Q: The target is ribosomal protein S18 acetylase RimI from Paenibacillus: MSEVQICPMRIEDYDKIAHFWSKIFGNTISLEFDSRERISAYLKRNPEFSTVAKKGDDIIGTVLCGHDGRRGSLYHVAVSEEYRHKGIANEMVQRSLSLLKQEGIGHAMLFAYLENTTAIQYWKKNRWVALPNVLYHYKHL

The starting antibody Fv is: VH: EVQLQESGPSLVKPSQTLSLTCSVTGDSVTKLQMNWIRKFPGNKLEYMGYINKRGGADYSPSLKSRISITRDTSKNQHYLQLNSVTSEDTATYYCASATATTAPFFGYWGQGTTLTVSS VL: DIVMTQSHKFMSTSVGHRVSITCKASQDIQTQVAWYQQKPGQSPKLLIYWARRRDTGVPDRFTGSGSGTDFTLTISNVQSEDLADYFCQQAYLDPYTFGGGTKLEIK

Modelled complex:
Amino acid sequence: MSEVQICPMRIEDYDKIAHFWSKIFGNTISLEFDSRERISAYLKRNPEFSTVAKKGDDIIGTVLCGHDGRRGSLYHVAVSEEYRHKGIANEMVQRSLSLLKQEGIGHAMLFAYLENTTAIQYWKKNRWVALPNVLYHYKHL
Amino acid sequence: EVQLQESGPSLVKPSQTLSLTCSVTGDSVTKLQMNWIRKFPGNKLEYMGYINKRGGADYSPSLKSRISITRDTSKNQHYLQLNSVTSEDTATYYCASATATTAPFFGYWGQGTTLTVSS
Amino acid sequence: DIVMTQSHKFMSTSVGHRVSITCKASQDIQTQVAWYQQKPGQSPKLLIYWARRRDTGVPDRFTGSGSGTDFTLTISNVQSEDLADYFCQQAYLDPYTFGGGTKLEIK
Repeated sequence: MSEVQICPMRIEDYDKIAHFWSKIFGNTISLEFDSRERISAYLKRNPEFSTVAKKGDDIIGTVLCGHDGRRGSLYHVAVSEEYRHKGIANEMVQRSLSLLKQEGIGHAMLFAYLENTTAIQYWKKNRWVALPNVLYHYKHL
Repeated sequence: EVQLQESGPSLVKPSQTLSLTCSVTGDSVTKLQMNWIRKFPGNKLEYMGYINKRGGADYSPSLKSRISITRDTSKNQHYLQLNSVTSEDTATYYCASATATTAPFFGYWGQGTTLTVSS
Repeated sequence: DIVMTQSHKFMSTSVGHRVSITCKASQDIQTQVAWYQQKPGQSPKLLIYWARRRDTGVPDRFTGSGSGTDFTLTISNVQSEDLADYFCQQAYLDPYTFGGGTKLEIK
């Protein structure tokens, strides 16, 4: 298969997904927070919403997606550099968003680092609205 | 396998209310967003609206004032109601749903039911 | 609303030939388009989604191409059973809209 495949994220691909995330996100991601156990639980609670792009056996893109019954969330949206500008991110994101919509979830959110101007422009072009007056707060429990 | 089948009257008089049923087998109506599409005699297709997995509905702006899409989870059926019909509502009516793979595009279609609005 | 235009309402061809059916969107819709086949007396059947991906069971002689505003469904080695109406559909913005259809006739 030489064609890029867009399919649901499965825990069976975790090692390849984690390697992909480390390569793309580097120090901005914690694989302890995104451990096999945590991702497995996330996918079980949120079946079918997360998306991967594959070329053969290789993971070349991801969208981690779920909801809490009110809002949907997208995390770890990325496409491998050599496969960018081919509409793959659009397909993955729209697959995940359409499934949220079918579930009755009318709003989705994501975070983008302020210094990542490429990601910010991508989301703007795709009609996402930035909320500049909101701070994200984190607490360890 | 999911299967969809429309049913209802084949003839309705002007100003009356059209009521159609989409019966679902192979899965629960709570696990499918159901969409309604109609095809006019001139081969034009029109998206009418949907009901999502939680029973929330939304409609095409052109129909919003007179359309209602509902469901009955105990009968595993969806319903289309269109008020104040005219001859312009003569069409073949379809229910349709996406698969997880093809979303948002429609991989499941009913066989269609033809409704004529005539006095 | 996004207008989807199929410029040819009718096309005629012969078994074994190649035909291309076009669809133009009134604005950039990226690759958010599908193609449906509707044979006489049948309901629509999804052929192509995301501009180029074939649905399960669709023969590989059906191919989709395009992005942005211009989209094409190509049928290679046309068969007699390909007699049908073909519709494009966008899913970029609500409400979803369909092209006016192209009827393919087989001589």

A: All structures and binding outcomes here are computed predictions, not measurements.

Q: Numbering each chain sequentially, is there any binding penalty from heavy-chain A103→T / light-chain T31→V?

A: None is predicted, and no bonus either. Heavy-chain A103, in CDR-H3, rests against target L99. Threonine keeps that contact, reaches target R95 and hydrogen-bonds to S98 and Q102, but neighbouring heavy-chain P104 loses its packing against target S98. Light-chain position 31 only grazes target E91 either way. The starting design stays.

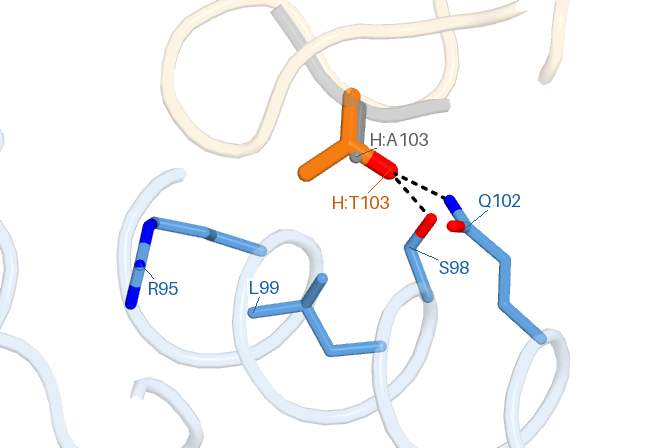
Heavy-chain A103→T beside target R95, S98, L99 and Q102, with the old side chain gray, the new one orange and target residues blue. Here and below, any dashes link polar atoms that lie close in one sampled model; the text goes by what most predictions agree on, which may be fewer bonds.

Q: Does light-chain Y92→K make a better or a worse binder?

A: Neither; predicted binding stays comparable. The CDR-L3 tyrosine only brushes target R127, and lysine finds no lasting partner, so there seems little to lose. The replacement is not kept.

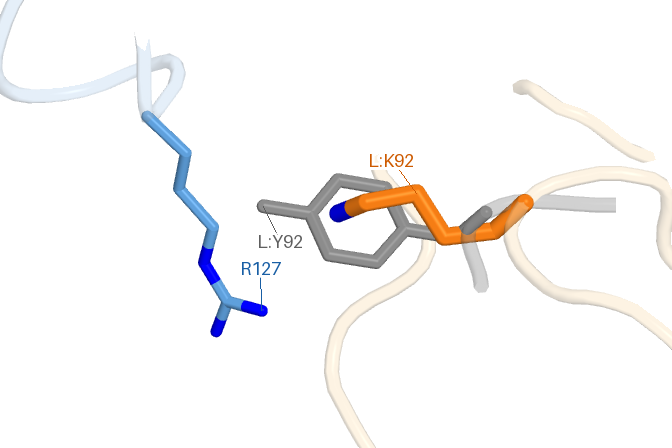
Light-chain Y92→K near target R127.

Q: Would heavy-chain N52→D be worth keeping for binding?

A: Not especially; modelled binding barely changes. Both residues sit against target G104 from CDR-H2, and the mutant adds a backbone hydrogen bond between light-chain Y92 and target R127. Aspartate is nearly the same shape as asparagine, which may be why it is tolerated. Asparagine stays.

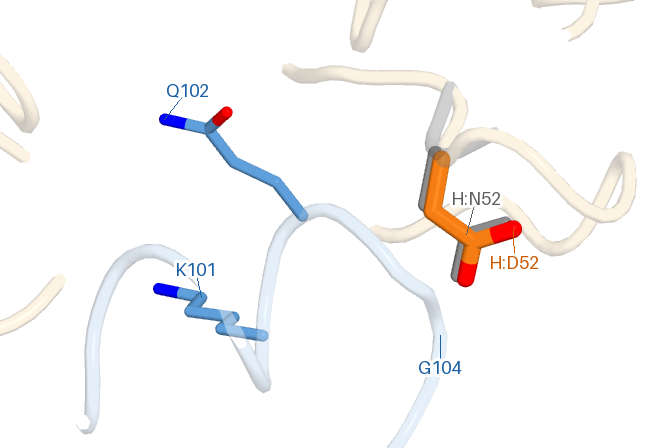
Heavy-chain N52→D with target K101, Q102 and G104.

Q: Any penalty from light-chain Q27→L?

A: No computed penalty, and no gain. Neither glutamine nor leucine holds a contact with the target from this CDR-L1 position, so the starting design remains the best so far.

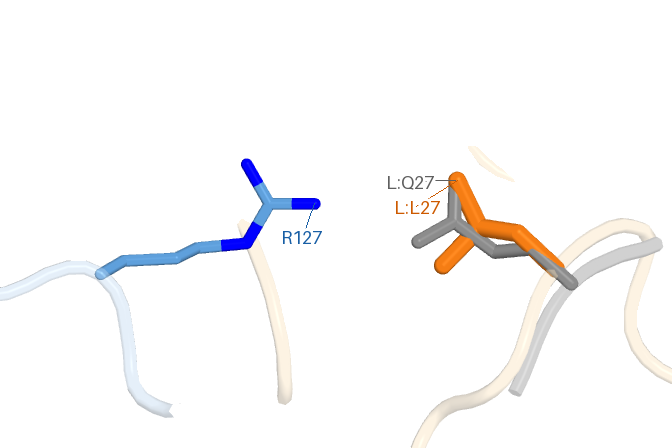
Light-chain Q27→L with target R127.

Q: Is the binder better or worse with heavy-chain G56→Q / light-chain Q32→E?

A: Better, by prediction. In CDR-H2, the new glutamine grazes target G104, where glycine has no stable contact. In CDR-L1, glutamate trades packing against target Q94 for light touches on N90 and Q94. Elsewhere, heavy-chain N52 meets target Q102 and light-chain T31 hydrogen-bonds to target E91. The benefit may come through these neighbours, but neither replacement can be credited alone. Both carry forward.

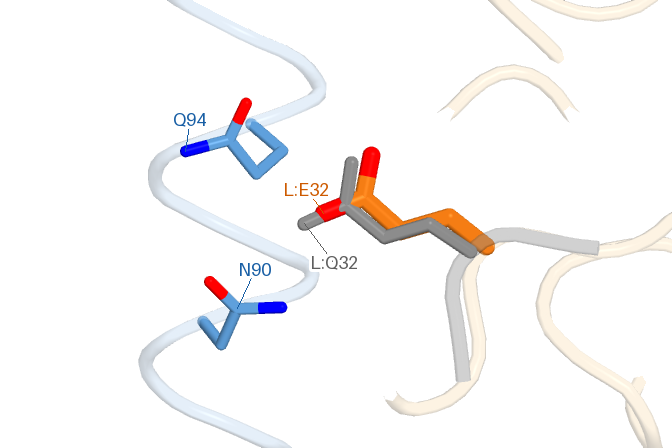
Light-chain Q32→E beside target N90 and Q94.

Q: If heavy-chain R54→H were adopted, would it be worth keeping?

A: No, predicted binding declines sharply. This CDR-H2 arginine hydrogen-bonds to the backbone of target G69, E103 and G104, and lies against the latter two. Histidine is shorter and mostly neutral, and probably cannot bridge those backbone groups, though the mutant cannot be placed reliably on the target. Arginine stays.

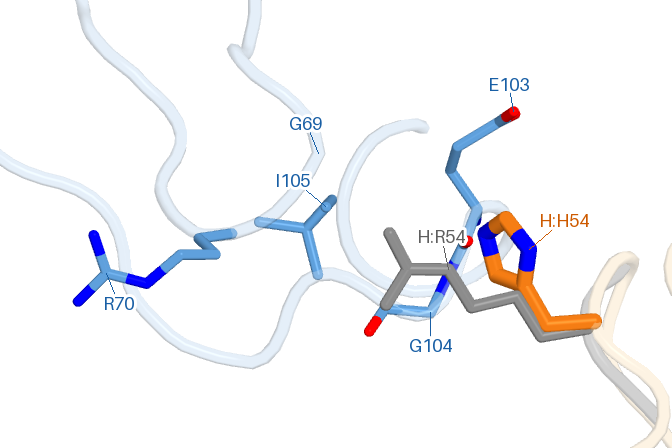
Heavy-chain R54→H, laid onto the earlier design's pose, with target G69, R70, E103, G104 and I105.

Q: Does heavy-chain N52→R carry a binding penalty?

A: Yes, a large predicted one, so it is dropped. Asparagine fits against target Q102, while the arginine mutant has no trustworthy bound structure. A long, positive side chain may be hard to accommodate where CDR-H2 lies close to the target.

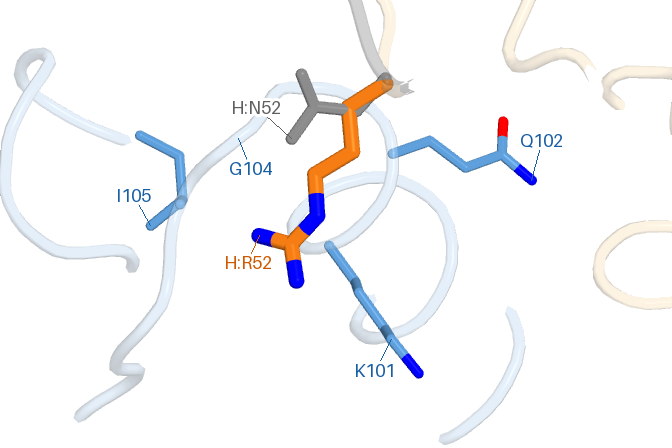
Heavy-chain N52→R with target K101, Q102, G104 and I105.

Q: Does light-chain E32→D strengthen or weaken the binder?

A: Neither; it is expected to bind comparably. Glutamate skims target N90 and Q94, and the shorter aspartate skims only Q94. With the charge preserved, so faint a contact appears dispensable. Glutamate is retained.

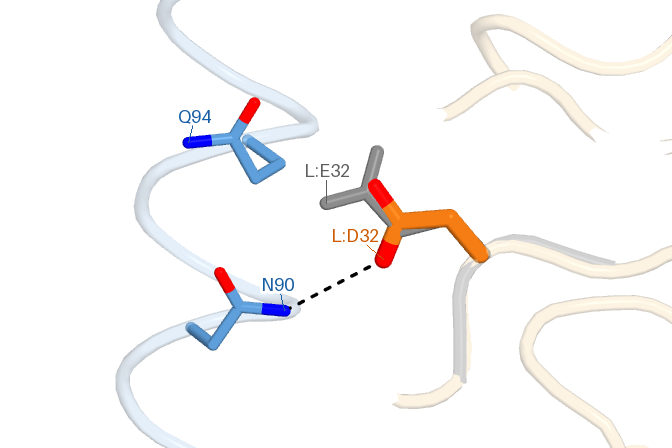
Light-chain E32→D beside target N90 and Q94.

Q: Would heavy-chain N52→Y / light-chain Y92→F be worth adopting?

A: No, modelled binding falls steeply. Beforehand, heavy-chain N52 contacts target Q102 and light-chain Y92 leans on target R127; afterwards, the pose is too uncertain to read. One replacement adds a bulky ring and the other removes a hydroxyl, but this mutant cannot separate their effects. Neither is kept.

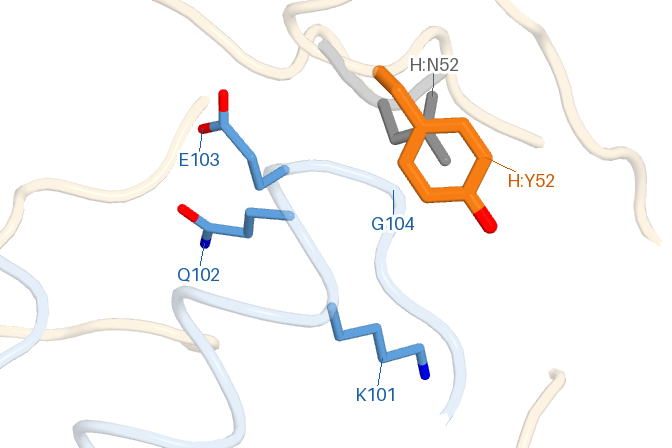
Heavy-chain N52→Y with target K101, Q102, E103 and G104.

Q: Any binding cost to light-chain W50→N?

A: Yes, a cost is predicted. The CDR-L2 tryptophan spreads across E91, Q94 and R95 on a target helix. Asparagine offers a hydrogen bond to target Q94 instead, as does the backbone of heavy-chain A103. Meanwhile, light-chain T31 loses its bond to target E91, and packing is lost at target I6 and E48. Small polar contacts apparently cannot replace the broad ring, so tryptophan stays.

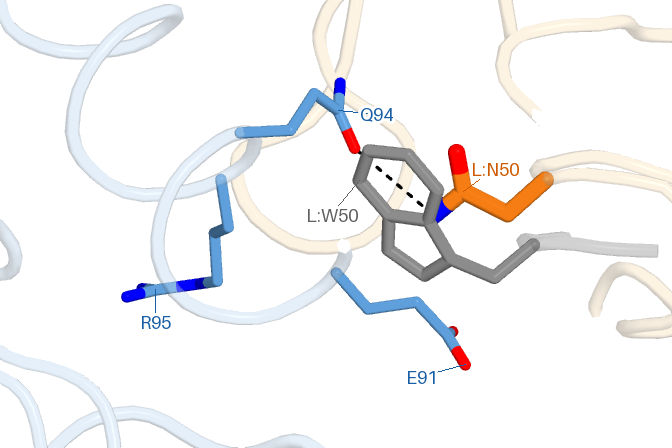
Light-chain W50→N with target E91, Q94 and R95.

Q: Does heavy-chain T101→I / light-chain R53→F give a better or a worse binder?

A: Neither, as computed. The CDR-H3 position shifts its contact from target C7 to P8. In CDR-L2, phenylalanine lies along target V4, Q5 and I6, giving up arginine's salt bridge to E91 and hydrogen bond to the V4 backbone. Light-chain E32 gains a hydrogen bond to target N90. Gains and losses may cancel, and the best design so far is unchanged.

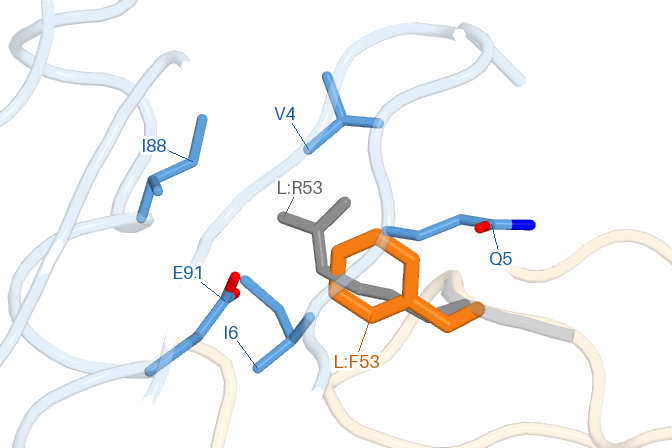
Light-chain R53→F with target V4, Q5, I6, I88 and E91.

Q: Is light-chain Y49→S worth keeping?

A: Yes, predicted binding improves, and it carries forward. This framework tyrosine, just before CDR-L2, only brushes target I6. Serine makes no persistent contact, and heavy-chain P104 eases away from target S98. The contacts do not explain the gain.

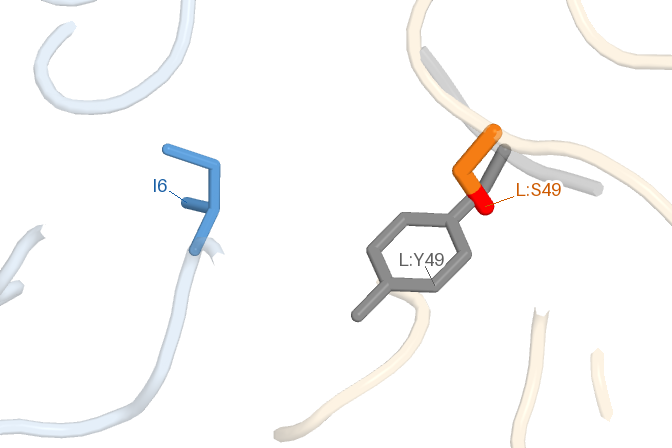
Light-chain Y49→S near target I6.

Q: Is there a penalty for heavy-chain P104→L / light-chain E32→Q?

A: Yes, binding is expected to weaken. Leucine sits more fully against target S98 than proline does, and adjacent heavy-chain A103 gains backbone hydrogen bonds to target S98 and Q102. However, light-chain E32 now bonds to target N90 and presses on Q94, whereas glutamine only grazes them. Light-chain T31 also loses its bond to target E91, and heavy-chain Y50 and T101 lose their packing on target K101 and P8, respectively. Either replacement could be responsible, and both are dropped.

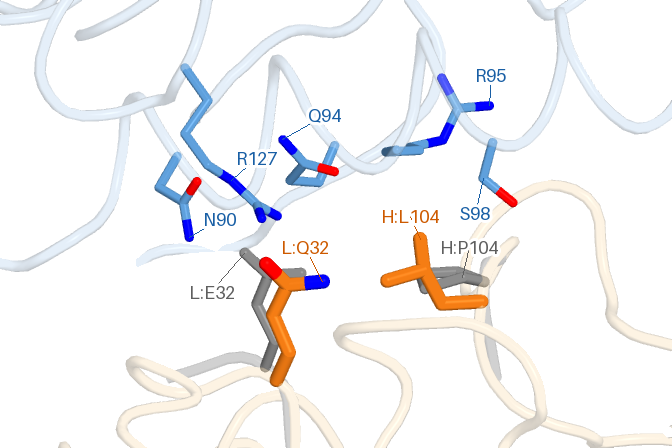
Light-chain E32→Q / heavy-chain P104→L with target N90, Q94, R95, S98 and R127.

Q: Does heavy-chain N52→Y on its own make the binder better or worse?

A: Far worse, by prediction. Tyrosine extends asparagine's contact with target Q102 to K101 and G104, and light-chain R52 gains a bond to the target K86 backbone, but heavy-chain K53 loses its packing on target Q102. Since aspartate is tolerated here and arginine is not, bulk probably disturbs the seating of CDR-H2. This replacement could also account for the earlier result with light-chain Y92→F. Asparagine stays.

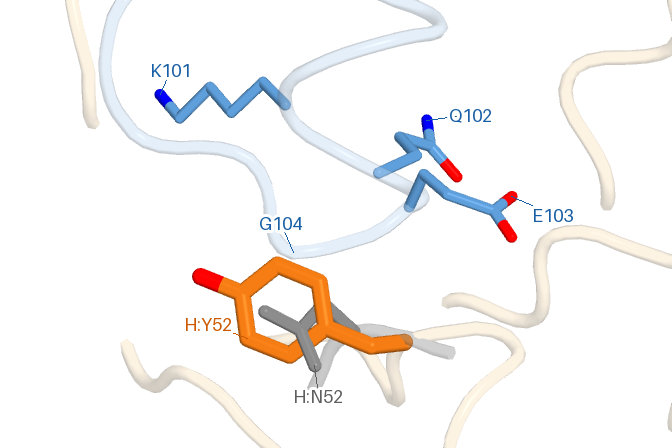
Heavy-chain N52→Y beside target K101, Q102, E103 and G104.

Q: Would light-chain Q30→Y be worth adopting?

A: No, computed binding declines greatly. This CDR-L1 glutamine hydrogen-bonds to target N90 and N126, while tyrosine merely skims N90 and K125. A flexible amide can both donate and accept hydrogen bonds, and seems to link the two asparagines in a way the rigid ring cannot. Glutamine is retained.

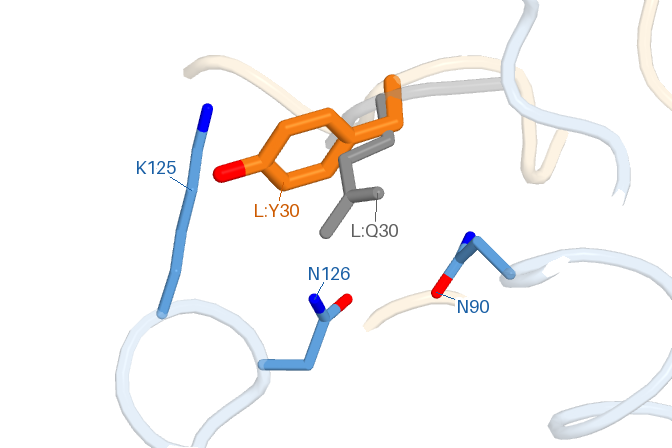
Light-chain Q30→Y with target N90, K125 and N126.

Q: Any binding penalty from heavy-chain Q33→M?

A: None; it is a predicted bonus, and joins the best design so far. Both side chains lie against target Q102 from CDR-H1, so no new contact explains it. Methionine may fill the same space without the cost of partly burying a polar amide.

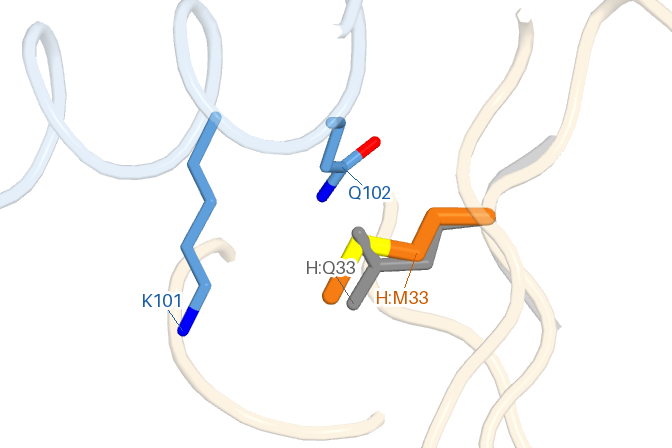
Heavy-chain Q33→M beside target K101 and Q102.

Q: Is the binder better or worse with light-chain T31→S / light-chain R54→K?

A: Worse, as modelled. Serine keeps a hydroxyl but loses threonine's hydrogen bond to target E91, and lysine loses arginine's faint contacts with target E3 and Q5. The bond from light-chain E32 to target N90 also goes, as does the packing of light-chain W50 on target I6. Threonine's branch may help orient its hydroxyl, but the two effects are not separated. Neither replacement is kept.

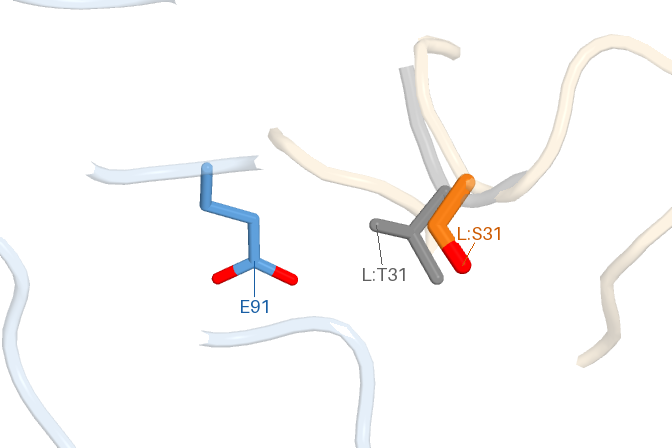
Light-chain T31→S beside target E91.

Q: Which design is best overall?

A: The one with heavy-chain Q33→M / G56→Q and light-chain Q32→E / Y49→S, predicted to bind far better than the start: VH: EVQLQESGPSLVKPSQTLSLTCSVTGDSVTKLMMNWIRKFPGNKLEYMGYINKRGQADYSPSLKSRISITRDTSKNQHYLQLNSVTSEDTATYYCASATATTAPFFGYWGQGTTLTVSS VL: DIVMTQSHKFMSTSVGHRVSITCKASQDIQTEVAWYQQKPGQSPKLLISWARRRDTGVPDRFTGSGSGTDFTLTISNVQSEDLADYFCQQAYLDPYTFGGGTKLEIK

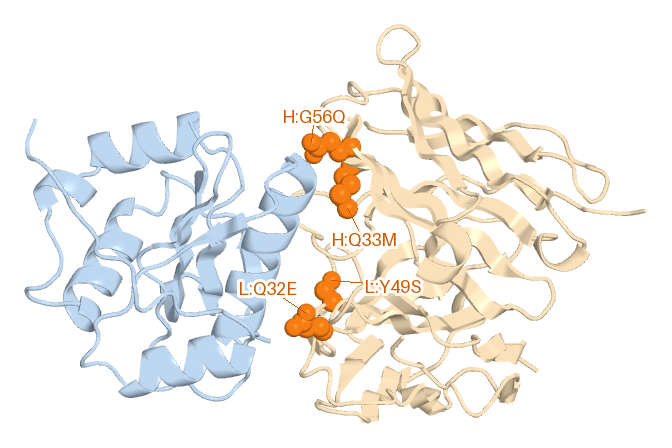
The whole final complex, with the target pale blue, the binder pale orange and side chains that differ from the start as orange spheres.

Q: What does this target want from a binder?

A: Around target K101 to G104, where a helix gives way to a loop, the predictions favor a close-fitting CDR-H2. That means arginine at heavy-chain 54 to bond with the target backbone, and a compact asparagine or aspartate at heavy-chain 52. Nearby, they prefer methionine to glutamine at heavy-chain 33. Modelled salt bridges join heavy-chain K53 to target E103 and light-chain D94 to target K101, though no mutant tests them.

Along target N90 to R95, they favor a hydrogen-bonding glutamine at light-chain 30 and a broad tryptophan at light-chain 50. Threonine at light-chain 31, an acidic residue at light-chain 32 and, back in CDR-H2, glutamine at heavy-chain 56 have support only from paired replacements. At light-chain 49, serine is preferred to tyrosine.

The predictions argue against bulk at heavy-chain 52, histidine at heavy-chain 54, tyrosine at light-chain 30 and shrinking light-chain 50 to asparagine. They favor preserving these fits over simply adding contacts.